The binder covers one face of a helix in the bacterial crossover junction endodeoxyribonuclease RusA, along with a little of the neighbouring strand and loop. It is a nanobody of 124 residues, and its binding loops are called CDR1, CDR2 and CDR3.

Target sequence: MKFFVPGDPIPKQSFRYSRTGGYTDPRVKAWQSTVGYYAELANVKPLTGSVKVSLSFLLKDRRRRDLDNLSKAILDSLNGIAYLDDKQVVDLHIVKALSKDPGVVIEIEEAK

Starting nanobody: QVQLVESGGGLVQPGGSLRLSCAASGFTLSDYIVGWFRQDPGKEREFVAALPINGTYPAYADSVKGRFTISRDNAKNTLYLQMNNPKPEDTAVYYCARHIPGYPRIFSVGAYYWGQGTQVTVSS

In silico complex, binder last:
Amino acid sequence: MKFFVPGDPIPKQSFRYSRTGGYTDPRVKAWQSTVGYYAELANVKPLTGSVKVSLSFLLKDRRRRDLDNLSKAILDSLNGIAYLDDKQVVDLHIVKALSKDPGVVIEIEEAK
Amino acid sequence: QVQLVESGGGLVQPGGSLRLSCAASGFTLSDYIVGWFRQDPGKEREFVAALPINGTYPAYADSVKGRFTISRDNAKNTLYLQMNNPKPEDTAVYYCARHIPGYPRIFSVGAYYWGQGTQVTVSS
Repeated sequence: MKFFVPGDPIPKQSFRYSRTGGYTDPRVKAWQSTVGYYAELANVKPLTGSVKVSLSFLLKDRRRRDLDNLSKAILDSLNGIAYLDDKQVVDLHIVKALSKDPGVVIEIEEAK
Repeated sequence: QVQLVESGGGLVQPGGSLRLSCAASGFTLSDYIVGWFRQDPGKEREFVAALPINGTYPAYADSVKGRFTISRDNAKNTLYLQMNNPKPEDTAVYYCARHIPGYPRIFSVGAYYWGQGTQVTVSS
């Protein structure tokens, strides 16, 4: 299953590197809710087995946004939507590129 | 305190039009996924329409697509539902709703704060 989420992708910092000691930035929560909205519009259903995930980030500028932090926001947002737990993700492909139309292309499939 | 106050309900003829309003207070409307649900007596609330945070791709239940339009006015912190060509089956109490971030299912009634509702009656 493949779908696009428009909007400026927001990275989710790990607890160790968070300025707030684990407090989740409201912008991250809002971005994650947006991901859930478009996943539901695309009729995404939870998979129960191992999954492969491909994330293509389209960024409007060159500000530092690490791929691992960008992907963390997406993978967390898909818990209970595309899978029950992101531990099911056994194969993860991530790329980023500049684009005038920011967002993320998400592809999720069963791993064989 | 989060408050959602619906208004604009009433009696409308089939094929007419009606606009529902929802004044929001205690939060900024554009920071949340917001929407409209409706309920017949004795039934669960059902999804009607929603706006995402960026406002660009509203979602509609199949039963209202092409007839109802969701919109918001950020300056007035107000959400609207324009109901064109209403049918008798659109008769219901209409609720304004704000999504609770962290709840994954947008079409689930359990993921929202609610207004008091406004009655819409479509008569022949």

Every structure and binding outcome here is a computer prediction, and none has been measured. Residues are numbered sequentially along each chain, without an antibody numbering scheme. Each trial alters the parent sequence, meaning the best design so far, and is judged against it.

## Trial 1: positions 50 and 59

The binder's A50 and A59, in CDR2, each make a backbone hydrogen bond with the target's Y37, and A59 also rests against it. What does swapping A to P at position 50 and A to M at position 59 do to the interaction?

It is predicted to loosen it. The variant has no reliable placement on the target. Proline lacks a backbone NH and methionine needs more room than alanine, so either could disturb the fit around Y37.

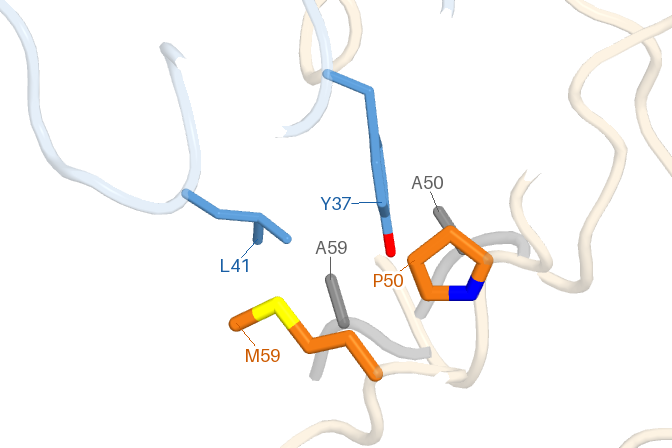
A to P at 50 and A to M at 59 near target Y37 and L41, with old side chains gray, new ones orange and target residues blue. Here and below, any dashes link polar atoms that lie close in one sampled model; the description keeps to bonds found in a majority of the models.

## Trial 2: positions 33 and 53

The binder's I33, in CDR1, lies against target S33 and Y37, while its I53, in CDR2, meets target A30. What is the verdict on I to A at position 33 with I to W at position 53?

Unfavourable, with weaker predicted binding. No dependable bound structure emerges. Alanine may leave a gap, or tryptophan may crowd the helix.

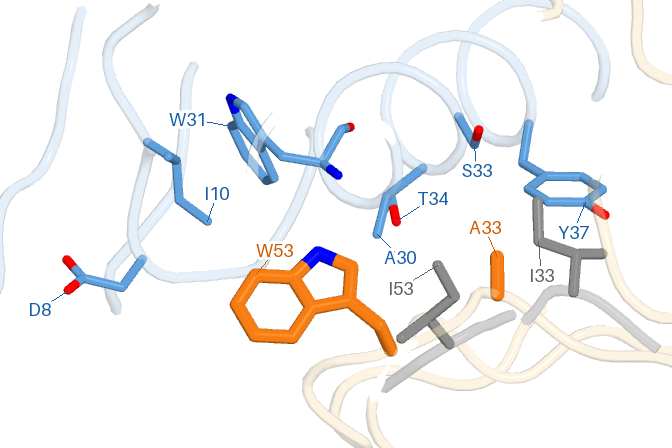
I to A at 33 and I to W at 53, with target A30, S33, T34 and Y37.

## Trial 3: position 54

In CDR2, N54 only grazes the target's P6. Is a swap of N to D at position 54 going to make binding worse?

No, it is predicted to be better, and D54 joins the parent sequence. The aspartate brushes both P6 and target Y38. It keeps asparagine's size while adding a negative charge, which may suit a tyrosine hydroxyl, though such light contact does not fully explain the gain.

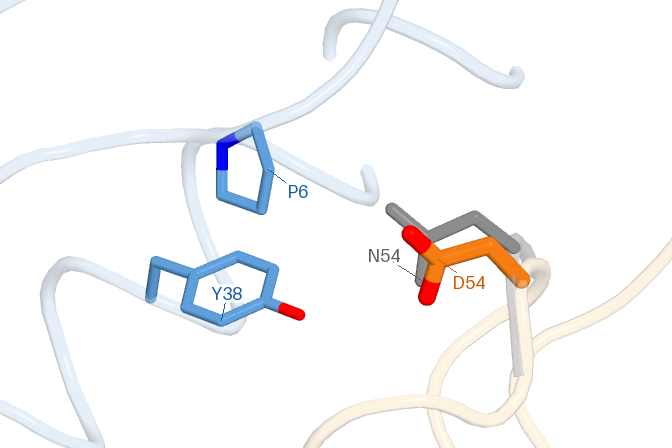
N to D at 54, beside target P6 and Y38.

## Trial 4: position 102

G102, in CDR3, has faint contact with the target's S33. Were the binder to carry G to N at position 102, how would it fare?

Likely worse than the parent sequence, the prediction says. The asparagine skims target K29 instead. The contacts reveal little, but the loop may rely on glycine's flexibility.

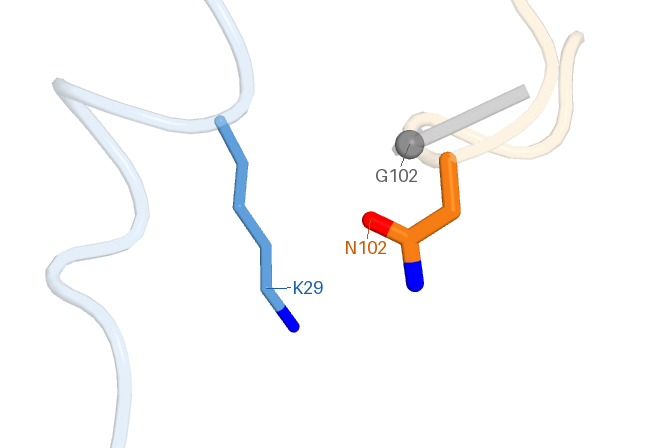
G to N at 102, near target K29.

## Trial 5: positions 101 and 107

In CDR3, P101 leans on the target's K29, and F107 sits against target E40 with a backbone hydrogen bond to it. What is the net effect of P to T at position 101 and F to W at position 107?

A large loss in predicted binding. The variant finds no convincing position on the target. Threonine may slacken a loop that proline stiffened, or the bigger ring may not fit beside the helix.

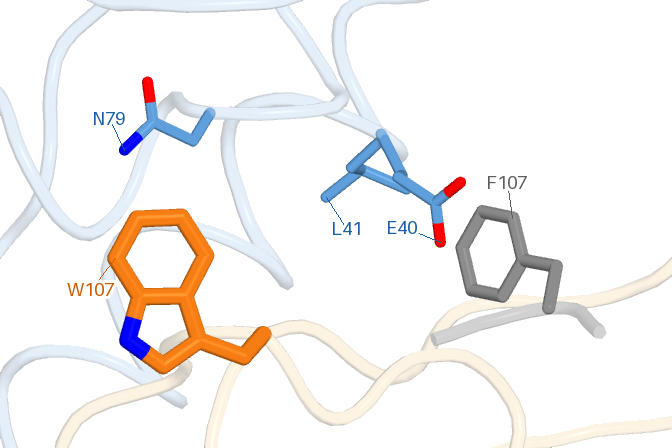
F to W at 107, laid onto the earlier design's pose, with target E40, L41 and N79.

## Trial 6: positions 54 and 106

The binder's D54 lightly touches target P6 and Y38. Its I106, in CDR3, presses on target Y37 and has a backbone hydrogen bond with E40. What do D to L at position 54 and I to L at position 106 do to the interaction?

They loosen it greatly in the prediction, leaving the binding mode unresolved. Position 54 loses its polar group, and the branch point at 106 moves outward, which could spoil a close fit. Either may be responsible.

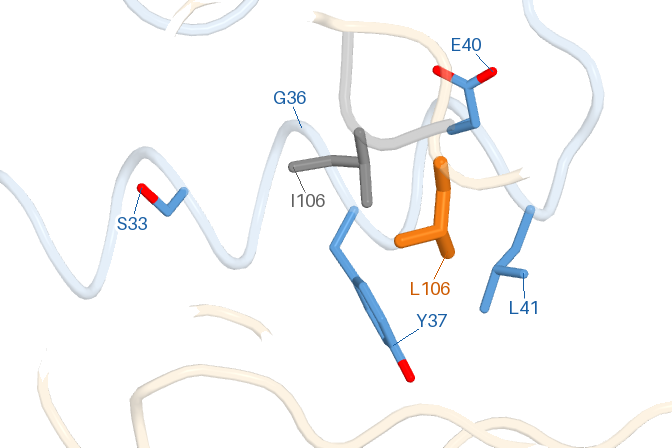
I to L at 106, facing target G36, Y37 and E40.

## Trial 7: positions 33 and 57

The binder's I33 contacts target S33 and Y37. Its Y57, in CDR2, lies on target Y38 and forms a backbone hydrogen bond with Y37. What is the verdict on I to V at position 33 with Y to L at position 57?

Strongly unfavourable, with much weaker predicted binding and no trustworthy docked structure. Valine shortens the reach toward Y37, and leucine offers Y38 neither a ring nor a polar group. Both are plausible causes.

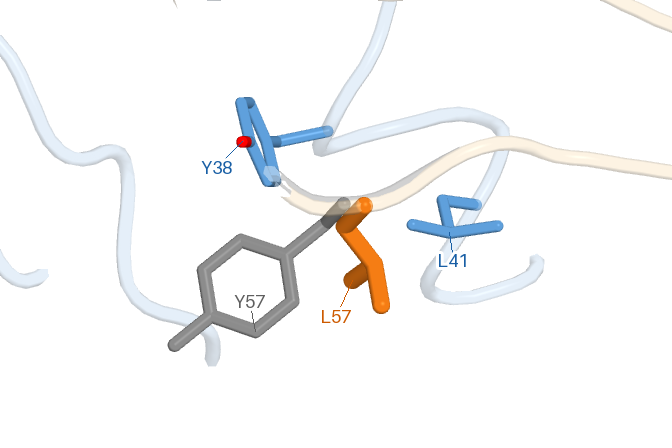
Y to L at 57, beside target Y38 and L41.

## Trial 8: positions 59 and 104

A59 sits against the target's Y37 with a backbone hydrogen bond, and P104, in CDR3, rests on target I81. With A to V at position 59 and P to H at position 104, will the variant bind worse?

Yes, it is predicted to be far worse, and its placement is uncertain. Valine may crowd Y37, while histidine replaces a compact nonpolar ring with a larger polar one beside I81.

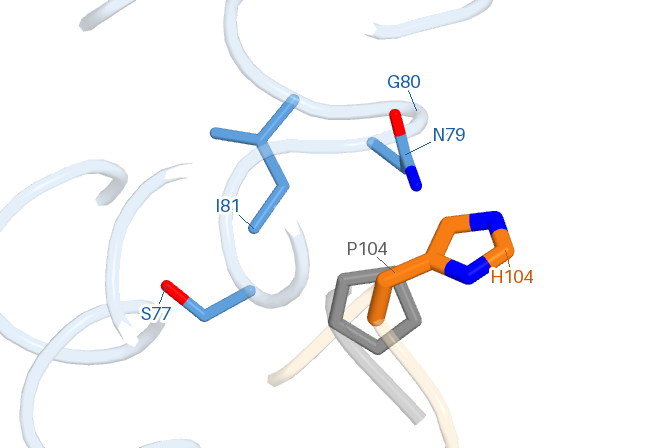
P to H at 104, near target G80 and I81.

## Trial 9: positions 51 and 54

In CDR2, L51 just reaches the target's Y37, and D54 just reaches P6 and Y38. Were the binder to carry L to F at position 51 and D to T at position 54, how would it fare?

Far worse than the parent sequence, by prediction. No credible complex forms in the model. Phenylalanine could distort the base of the loop, or the aspartate's charge may be missed.

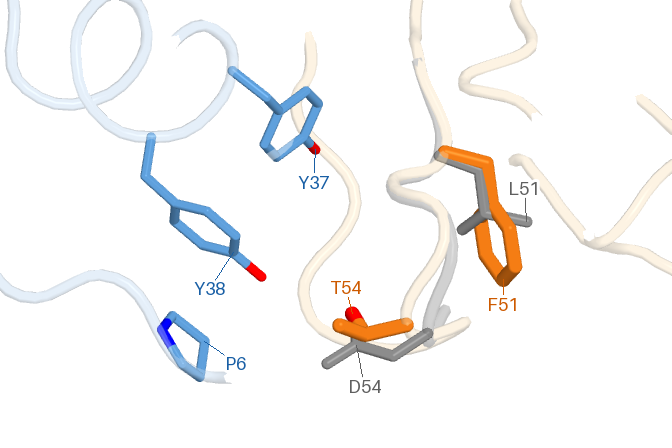
L to F at 51 and D to T at 54, laid onto the earlier design's pose, with target P6, Y37 and Y38.

## Trial 10: positions 56 and 57

The binder's T56, in CDR2, hydrogen-bonds to target Y38. Y57 lies against that same tyrosine and makes a backbone hydrogen bond with Y37. What is the net effect of T to H at position 56 and Y to N at position 57?

A net gain in predicted binding, so both swaps enter the parent sequence. H56 makes a backbone hydrogen bond with Y38. N57 preserves the old contacts and adds a hydrogen bond to Y38. That tyrosine appears to welcome polar partners, although neither swap can take the credit alone.

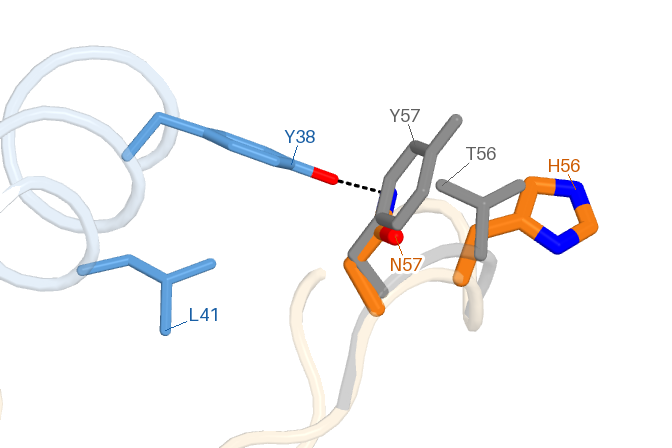
T to H at 56 and Y to N at 57, with target Y38 and L41.

## Trial 11: positions 58 and 101

P58, in CDR2, grazes the target's Y37, and P101 leans on its K29. What do P to G at position 58 and P to E at position 101 do to the interaction?

They are predicted to loosen it sharply. G58 still grazes Y37, but E101 hardly meets K29 despite their opposite charges. The binder's A59 gains packing against Y37, while F107 loses its own, along with its backbone hydrogen bond to E40. Removing the prolines may leave the loops too mobile.

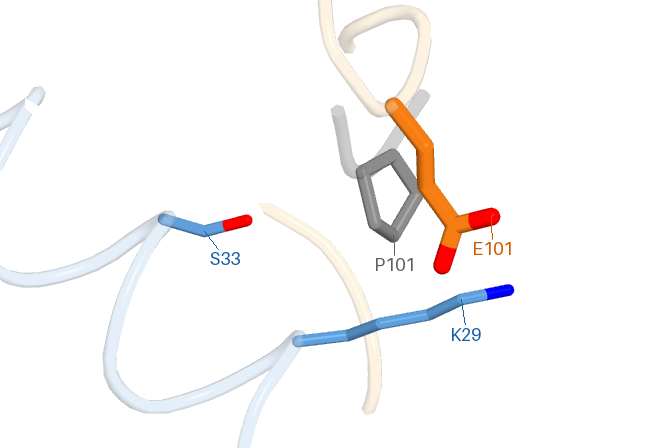
P to E at 101, near target K29 and S33.

## Trial 12: positions 52 and 58

In CDR2, P52 sits snugly against the target's Y37, which P58 only brushes. What is the verdict on P to K at position 52 with P to V at position 58?

Very unfavourable: predicted binding is much weaker, and the complex cannot be modelled with confidence. A long, charged lysine seems a poor substitute for proline against an aromatic ring, but this pair cannot separate the two swaps.

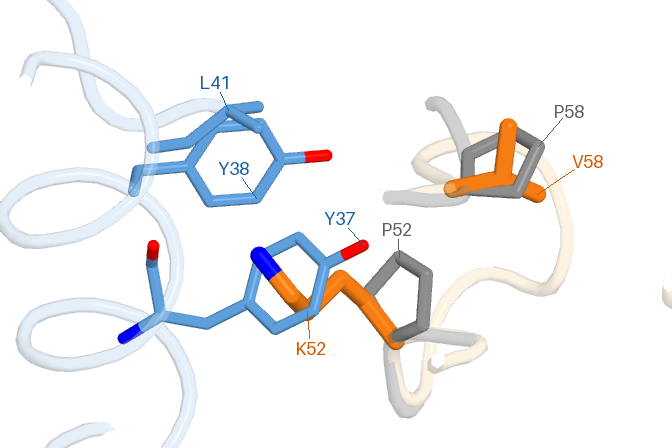
P to K at 52 and P to V at 58, laid onto the earlier design's pose, with target Y37, Y38 and L41.

## Trial 13: positions 31 and 58

D31, in CDR1, has no lasting contact with the target, and P58 brushes its Y37. Will D to A at position 31 with P to V at position 58 make binding worse?

No, it is predicted to improve, and both swaps pass into the parent sequence. A31 also makes no stable contact, and V58 only skims Y37. Elsewhere, the binder's D54 settles against Y38, and R105 gains a backbone hydrogen bond to E40 as F107 loses its own. The benefit is probably indirect and could come from either swap. Since valine is tolerated here, K52 becomes the likelier culprit in trial 12.

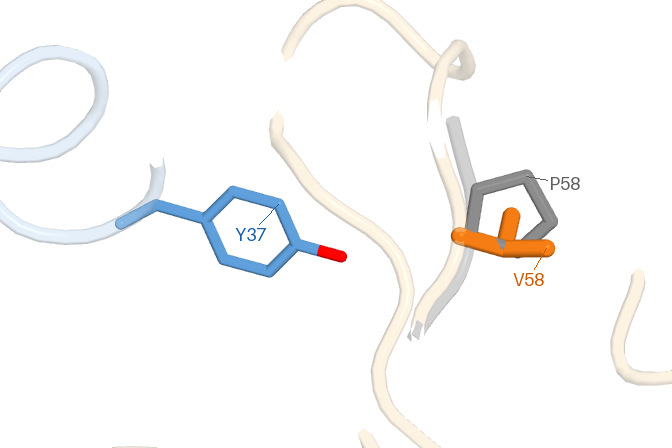
P to V at 58, beside target Y37.

## Trial 14: position 58

The binder's V58 makes only glancing contact with target Y37. Were it to become tyrosine, V to Y at position 58, how would the design fare?

It is expected to do far worse than the parent sequence. Y58 touches Y37 just as lightly, and F107 regains its backbone hydrogen bond to E40. These contacts do not explain the drop. The large ring may disturb a spot that accommodates proline and valine.

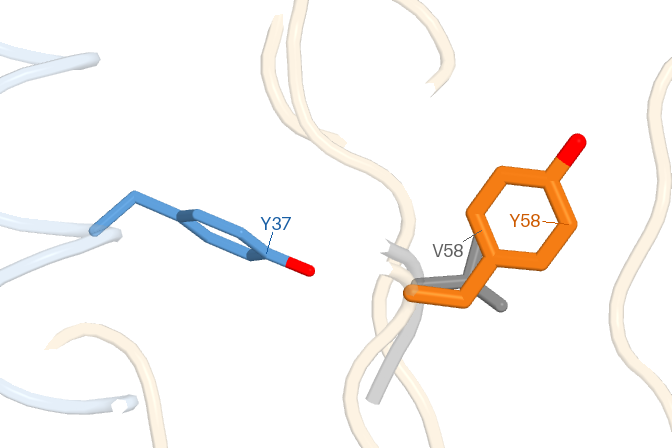
V to Y at 58, beside target Y37.

## Trial 15: positions 58 and 107

V58 skims the target's Y37, while F107 now nestles against Y37, E40 and L41. What is the net effect of V to P at position 58 and F to R at position 107?

A net loss in predicted binding. P58 brushes Y37 and L41. R107 lies against E40 and forms a salt bridge with it, but gives up Y37 and L41. The binder's D54 also stops packing on Y38, P104 leaves target G80, and R105 loses its backbone hydrogen bond to E40. The charge pair apparently cannot repay these losses.

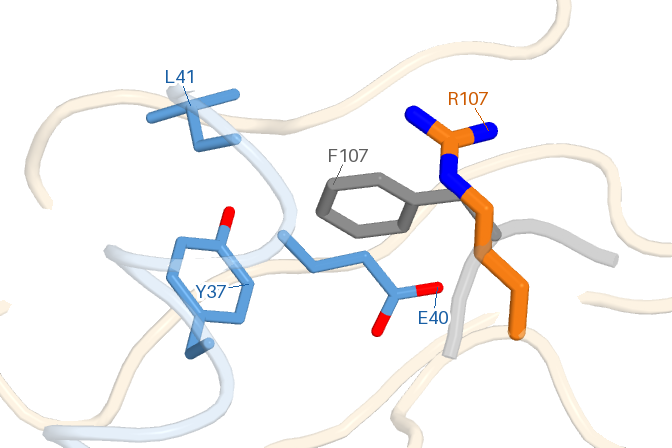
F to R at 107, with target Y37, E40 and L41.

## Trial 16: position 107

In the parent sequence, F107 still rests on target Y37, E40 and L41. What does F to R at position 107 do to the interaction on its own?

It is predicted to loosen it greatly. R107 engages E40 through packing, a salt bridge and a backbone hydrogen bond, and A59 gains packing against Y37. Yet position 107 again loses Y37 and L41, D54 no longer packs on Y38, and R105's backbone bond to E40 goes. The isolated swap suggests that covering this nonpolar patch matters more than pairing charges. The milder loss in trial 15 hints that position 58's effect depends on the surrounding sequence.

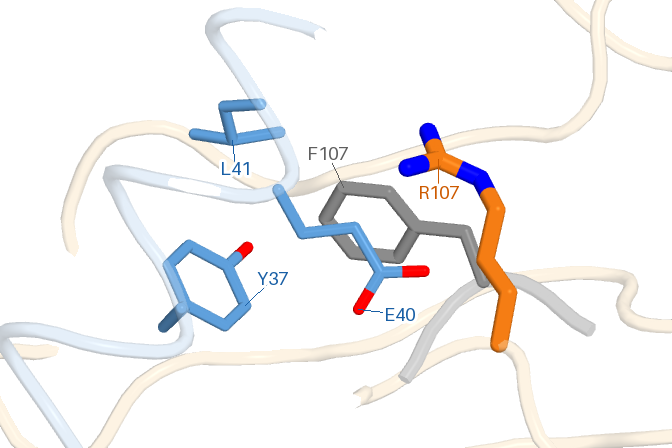
F to R at 107 as a single swap, with target Y37, E40 and L41.

## What the target wants

The best design is the one from trial 13. It carries D to A at position 31, N to D at 54, T to H at 56, Y to N at 57 and P to V at 58. Its predicted binding is far better than the starting nanobody's, though the modelled interface is only moderately certain.

Final nanobody: QVQLVESGGGLVQPGGSLRLSCAASGFTLSAYIVGWFRQDPGKEREFVAALPIDGHNVAYADSVKGRFTISRDNAKNTLYLQMNNPKPEDTAVYYCARHIPGYPRIFSVGAYYWGQGTQVTVSS

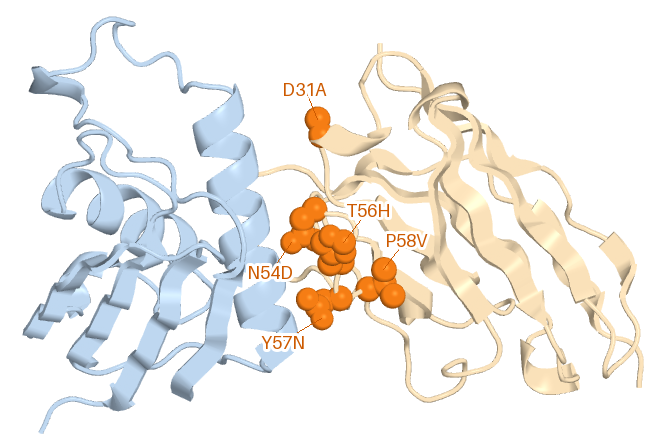
The whole final complex, with the target pale blue, the binder pale orange and side chains that differ from the start as orange spheres.

The predictions favor a binder built around the target's Y37. Nonpolar I33, P52, I106 and F107 enclose it, while A50, N57 and A59 make backbone hydrogen bonds with it. For target Y38 they favor small polar partners, with D54 and N57 supplying both packing and hydrogen bonds. Target E40 is held by backbone hydrogen bonds with R105 and I106. At the edges, the binder's I53 covers A30, P104 covers G80 and I81, and F107 reaches L41.

The clearest things to avoid, as modelled, are arginine at 107, tyrosine at 58 and asparagine in place of G102. Paired swaps also argue, less firmly, against shrinking I33, enlarging A59, putting leucine or threonine at 54, and replacing the prolines at 52, 101 and 104. Overall, the predictions favor close nonpolar packing around Y37 and polar contacts at Y38 over a salt bridge to E40 won at their expense.